Substitutions in a minibinder against the tail terminator

A helical phenylalanine stands out at this site on the target, the tail terminator protein, in a stretch of nonpolar surface with arginines alongside. The binder is a helical miniprotein of 83 residues.

Target sequence: MASVIPPDLELFLTGWLRSNITDVAGLQVGNRIPDDYDGSYPLVVVRDDGGTQSADRVTFDRSIGVNVLGWTRNDTKPCRDLAACVYGVLTGEPGILIGFAEGSRICAVVSDGCNGPYPVGEDAAWCRYYMTVEYSTAGIRQP

Starting binder: SLEEKLDKVEMFALRKDANIWIKLAKKKAKEKGDKDYVNAAALLRKALKTAKNAKEMPAAVKEVQKMPGMGKLTQKDQEDRNN

The predicted pose of the binder on its target:
């Protein structure tokens, strides 16, 4: 084993959110906002914003940026409620920690790196909330 | 070595994962009075005792996840269990 690399958290977390948020009609979860997004359905977008590798090289801190979009800019309650639900699913212990055996590589939620959710983006017709969640993760083996 | 350091991190995380499932299985055994949940907790404890490396741990967790009521945890179930 010559090195380790960060895990693919965008892949894992989008699947995790789809599995754990099942009561929101029309919900889509992905790792980008579609070019033709028009606010007509609830959308959660997960982005891995990077982080640092540990001194022993086997773990990575990862900052995850999450956008929650939908409904209208004047009807913020449903978007805020979805954002709060997403925050709970991503930071809830022990829940998120049991995903390690399923391939998350998540060892811990880093509380000091978690922020929000809060409203952002005032130039669109839809509501938007943003949050940051930070994880400590085990690296993926490379030959 | 790098492999040994990574294996230790993985073992720590997988033991934590298994202990979470043991706790859930014990709660289900108490609530339902079902021997299958007692057996699930025993299976996970045996894996914790006998696994020598991280490769040996995940099979036991996956087997327990197949049991009725163990496959997925809701946010509410976890909150209720911890309160």
């Amino acid at each position: 084993m010559a090195s380790v690399i960060p895990p693919d958290l965008e892949l894992f977390l989008t699947g995790w959110l789809r599995s754990n948020i099942t009561d929101v009609a029309g919900l889509q979860v992905g790792n980008r906002i579609p070019d033709d997004y028009d606010g007509s359905y609830p959308l959660v977008v997960v982005r891995d914003d990077g982080g640092t590798q540990s001194a022993d090289r086997v773990t990575f801190d990862r900052s995850i940026g999450v956008n929650v979009l939908g409904w209208t800019r004047n009807d913020t309650k449903p978007c805020r409620d979805l954002a709060a639900c997403v925050y709970g699913v991503l930071t809830g212990e022990p829940g998120i920690l049991i995903g390690f055996a399923e391939g998350s590589r998540i060892c811990a939620v880093v509380s000091d790196g978690c922020n929000g959710p809060y409203p952002v983006g005032e130039d669109a017709a839809w509501c938007r909330y943003y949050m940051t969640v930070e994880y400590s993760t085990a690296g993926i083996r490379q030959p | 070595s790098l492999e040994e350091k990574l294996d230790k991190v993985e073992m720590f995380a997988l033991r934590k994962d298994a202990n979470i499932w043991i706790k859930l299985a014990k709660k289900k055994a108490k609530e339902k009075g079902d021997k299958d949940y007692v057996n699930a907790a025993a299976l996970l404890r045996k894996a914790l005792k006998t696994a020598k490396n991280a490769k040996e741990m995940p099979a036991a967790v996956k087997e327990v996840q197949k049991m009725p009521g163990m496959g997925k945890l809701t946010q509410k179930d976890q909150e209720d269990r911890n309160n």

Every structure here, and every gain, loss or tie, is estimated by computation rather than measured. Each variant is made from and compared with the working design, the best sequence so far.

1. E3I is predicted to impair binding and is dropped. In the binder's first helix, Glu3 touches target Met1 and forms a salt bridge with target Arg141. Isoleucine meets target Ala2 and Arg141 but cannot pair with the charge. Binder Leu2 and Leu6 also lose contacts at the target's N-terminus, which may add to the cost.

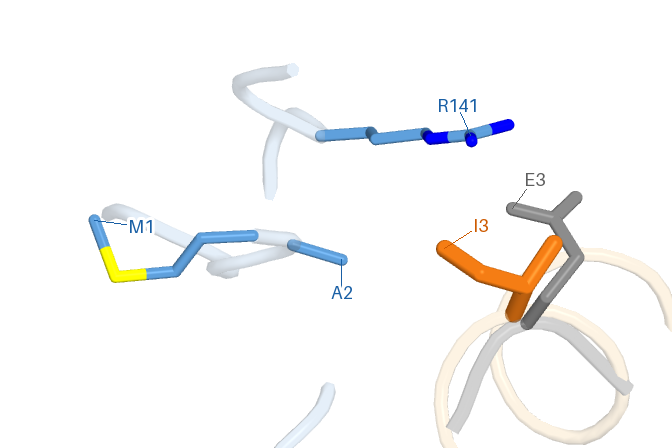
E3I with target Met1, Ala2 and Arg141, showing the old side chain in gray, the new one in orange and target residues in blue. Each close-up shows one of several predicted models, with close polar atoms joined by dashes; some don't hold up in repeat predictions, and the text doesn't count them.

2. L2Q leaves predicted affinity about the same, so leucine stays. Binder Leu2, in helix 1, rests against target Met1, Ser3, Arg57 and Val58. Glutamine touches target Met1, Val4 and Val58 and hydrogen-bonds to the backbone of target Asp56. The gains and losses, here and elsewhere in the interface, appear to balance.

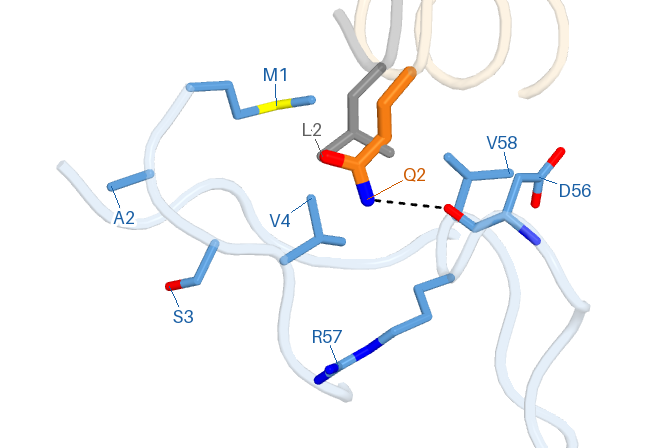
L2Q among target Met1, Ser3, Val4, Asp56, Arg57 and Val58.

3. With P58E, predicted affinity is higher, and the substitution enters the working design. Binder Pro58 has no steady contact with the target, and glutamate only grazes target Ala101, so contacts do not explain the gain. Replacing proline may favor the local structure of helix 3.

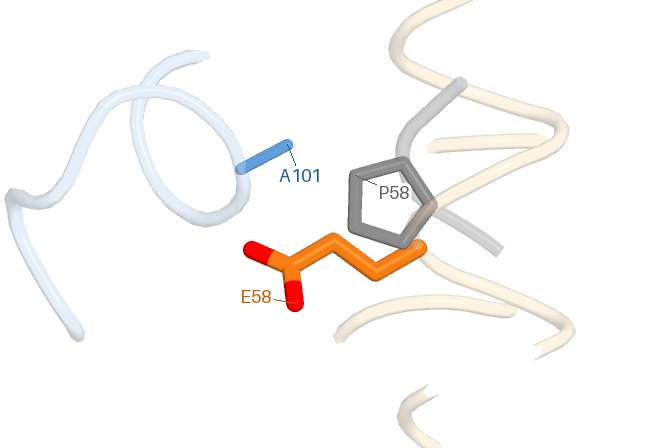
P58E near target Ala101.

4. L6K gives much lower predicted affinity and is set aside. Binder Leu6 projects from helix 1 toward target Met1, Val58 and Arg141, whereas the lysine variant cannot be placed reliably on the target. A positive charge probably fits poorly among nonpolar groups and beside an arginine.

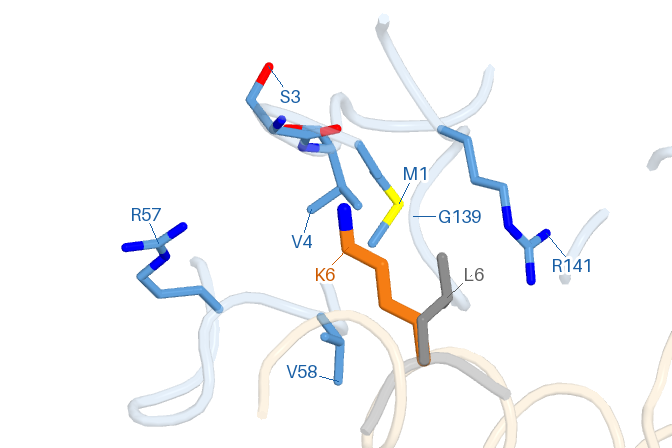
L6K laid onto the earlier design's pose, with target Met1, Val4, Val58 and Arg141.

5. L6Q lowers predicted affinity, and binder Leu6 remains. Glutamine keeps the leucine's partners, reaches target Val4 and hydrogen-bonds to the backbone of target Gly139. These additions may not repay the cost of taking a polar amide out of water.

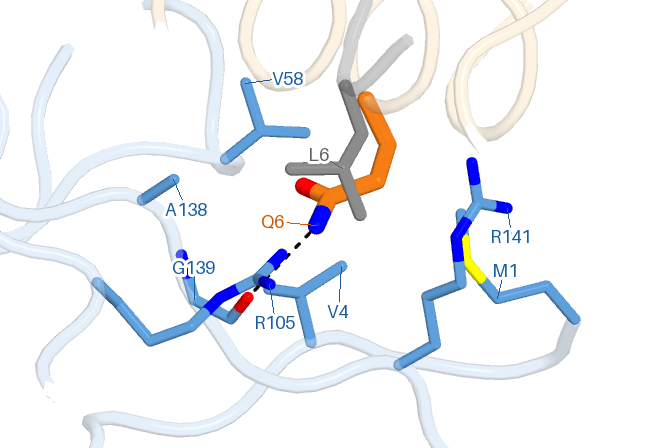
L6Q with target Met1, Val4, Val58, Gly139 and Arg141.

6. L6Y is predicted to impair binding severely and is not kept. Leucine's fit against target Met1, Val58 and Arg141 gives way to a complex too uncertain to interpret. Together with lysine and glutamine, the bulky tyrosine suggests that this space suits a nonpolar side chain of moderate size.

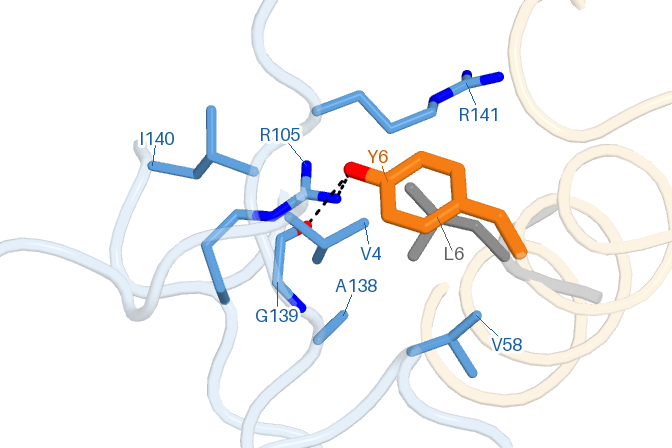
L6Y with target Val4, Val58, Arg105, Ala138 and Arg141.

7. K5L makes little difference to predicted affinity, so lysine is retained. Both side chains lean from helix 1 onto target Val58. The carbon stem of lysine may already supply what this contact needs.

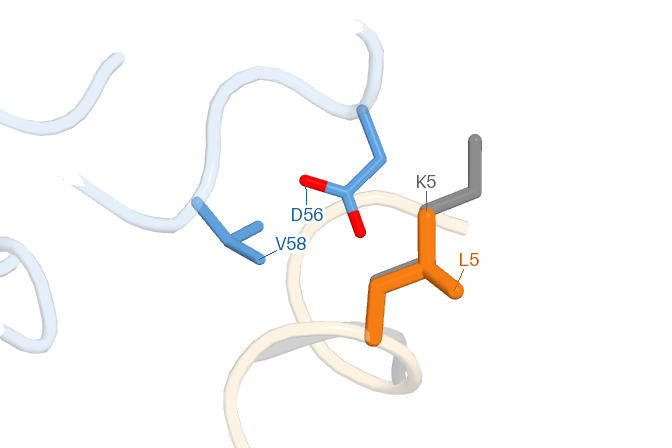
K5L beside target Asp56 and Val58.

8. R81L is predicted to improve binding and joins P58E in the working design. Binder Arg81, in helix 4, only brushes target Pro94, while leucine settles against it, plausibly a better match for the nonpolar ring. Nearby, binder Gln78 gains a hydrogen bond to target Asn20, and binder Asn82 touches target Gly92 and bonds to the backbone of target Gly95.

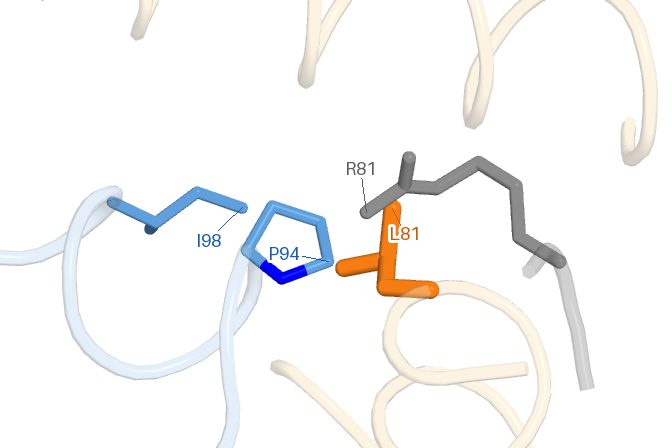
R81L with target Pro94 and Ile98.

9. Predicted affinity is lower with L14Q, which is discarded. Binder Leu14, in helix 1, lies against target Phe100. Glutamine does too, but its amide is probably a poorer partner for the aromatic ring. Other contacts shift as well: binder Glu3 loses its salt bridge to target Arg141, while binder Asp7 gains one.

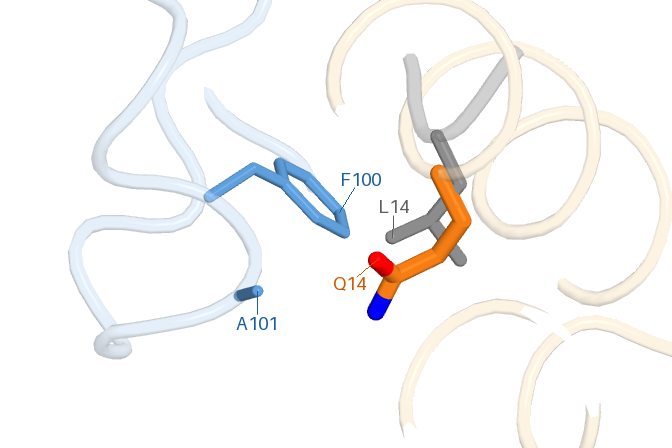
L14Q beside target Phe100 and Ala101.

10. F12K has no clear effect on predicted binding and is not carried forward. Neither side chain at this helix 1 position makes steady contact with the target, which probably explains why so large a chemical change is tolerated.

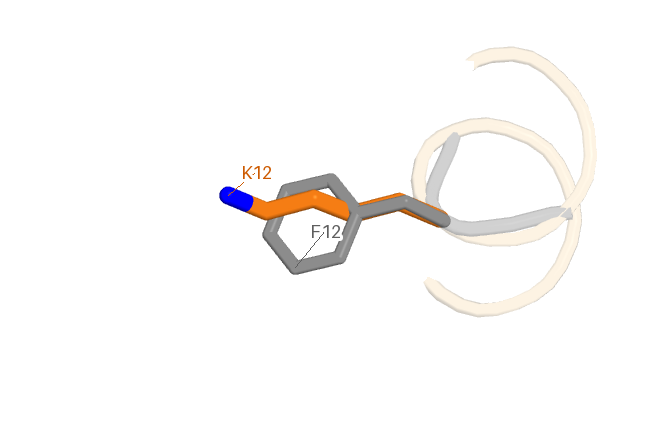
F12K, with no target residue close enough to draw.

11. With N82E, predicted affinity holds about level, and asparagine stays. In helix 4, binder Asn82 touches target Gly92 and hydrogen-bonds to the backbone of target Gly95, whereas glutamate merely skims target Glu93 and Pro94. The asparagine's contacts therefore seem to contribute little.

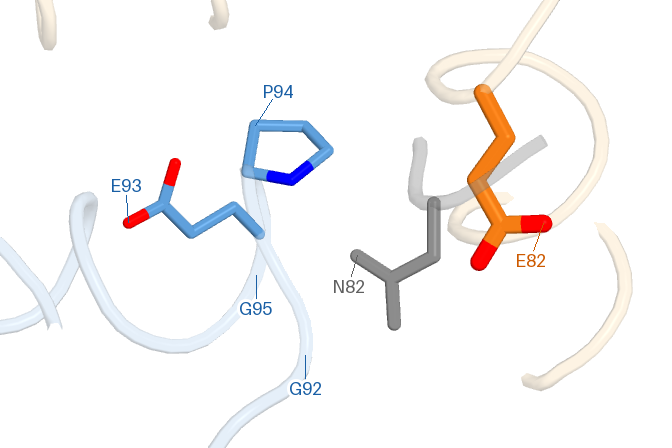
N82E with target Gly92, Glu93, Pro94 and Gly95.

12. K16Q is about neutral for predicted binding and is not adopted. From helix 1, lysine and glutamine each hydrogen-bond to the backbone of target Cys107, so the positive charge appears dispensable.

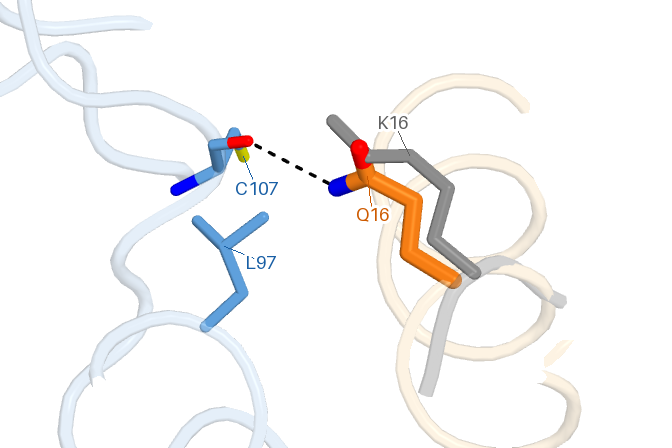
K16Q near target Leu97 and Cys107.

13. W21L gives much higher predicted affinity and joins P58E and R81L in the working design. Both tryptophan and leucine contact target Ile98 from helix 1, but the surroundings change. Binder Ile20 now reaches target Leu97, binder Lys62 meets target Ala101, and binder Gln65 hydrogen-bonds to the backbone of target Ile98. The smaller side chain may let helices 1 and 3 seat more closely. Helix 4 gives up some contacts, including that of binder Leu81 with target Pro94.

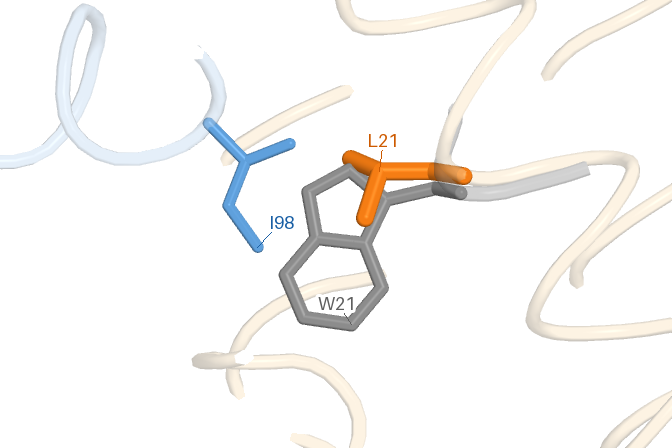
W21L beside target Ile98.

14. I20V leaves predicted affinity essentially unchanged, and isoleucine is kept. Binder Ile20, in helix 1, spans target Pro94, Leu97 and Ile98. The shorter valine misses target Leu97, and binder Leu21 loses touch with target Ile98. The remaining nonpolar contact apparently suffices.

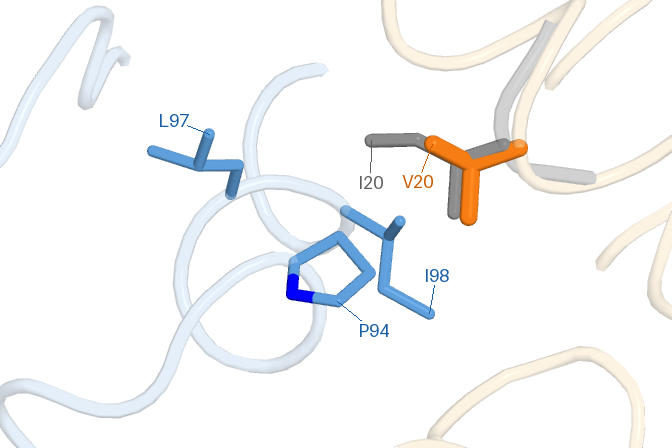
I20V with target Pro94, Leu97 and Ile98.

15. D17V neither improves nor impairs predicted binding appreciably, so aspartate remains. Either side chain lies against target Ile98 from helix 1. Valine is more hydrophobic, but it finds no additional partner.

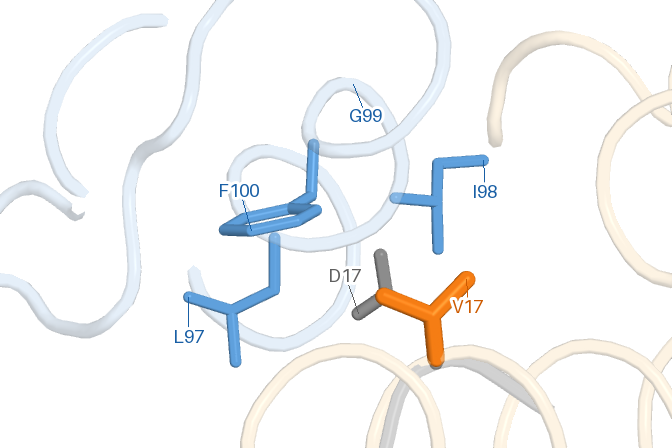
D17V with target Leu97, Ile98, Gly99 and Phe100.

16. Predicted affinity is much the same with K5R, which is left out. Arginine preserves the contact of binder Lys5 with target Val58 and adds a hydrogen bond to the backbone of target Asp56. Given the similar result with leucine, any of these side chains seems to cover the valine adequately.

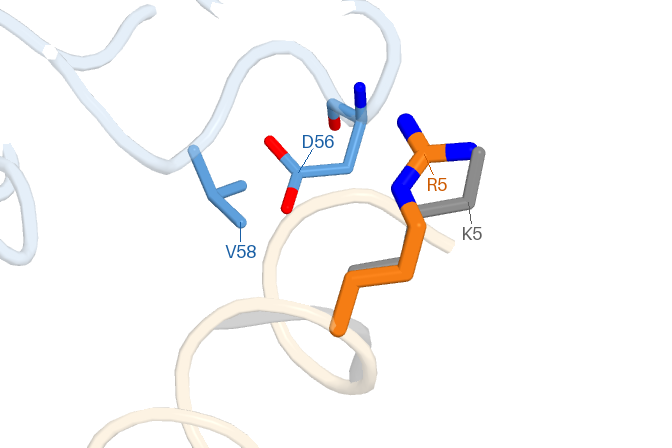
K5R beside target Asp56 and Val58.

17. K62M brings no appreciable change in predicted affinity and is not retained. Binder Lys62, in helix 3, rests on target Ala101, which methionine scarcely reaches. This contact seems to carry little weight by itself.

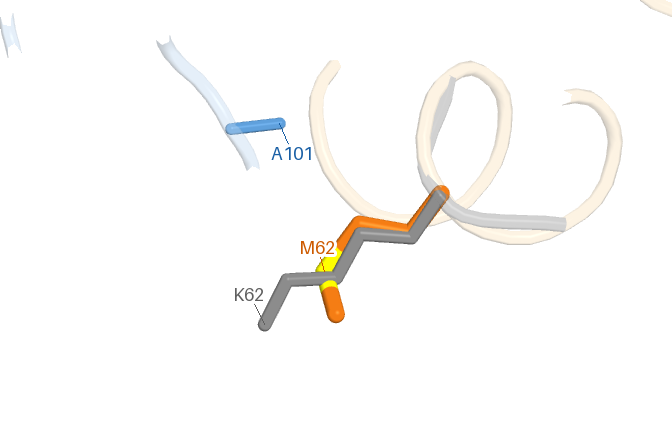
K62M near target Ala101.

The best design overall carries P58E, R81L and W21L. Its predicted affinity is much higher than that of the starting binder, and its interface is modelled with confidence.

Final binder: SLEEKLDKVEMFALRKDANILIKLAKKKAKEKGDKDYVNAAALLRKALKTAKNAKEMEAAVKEVQKMPGMGKLTQKDQEDLNN

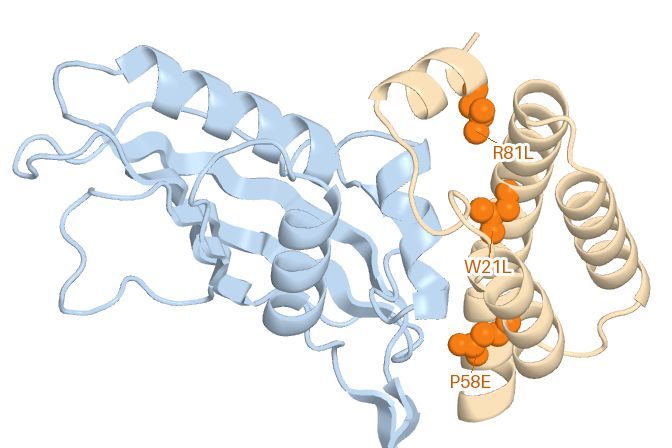
The final complex, with the target in pale blue, the binder in pale orange and the side chains changed by W21L, P58E and R81L as orange spheres.

Against this target, the predictions favor a binder whose first helix carries most of the interface with medium-sized aliphatic side chains. Binder Leu6 fits among target Met1, Val58 and Arg141, binder Leu14 covers target Phe100, and binder Ile20 and Leu21 meet the patch around target Ile98. Acidic residues complement the arginines: binder Glu3 pairs with target Arg141, and binder Glu10, which is never varied, pairs with target Arg105 and Arg141. Beyond helix 1, the predictions prefer glutamate to proline at binder position 58 and leucine to arginine at 81, although neither makes steady target contact in the final model.

On the binder, the choices to avoid are lysine, glutamine or tyrosine at position 6, glutamine at 14, isoleucine in place of the acid at 3, and bulky tryptophan at 21. Positions 2, 5, 12, 16, 17, 20, 62 and 82 tolerate the substitutions tried. An added hydrogen bond does not reliably raise predicted affinity, and the predictions instead favor nonpolar side chains sized to their sites, with acids facing the target's arginines.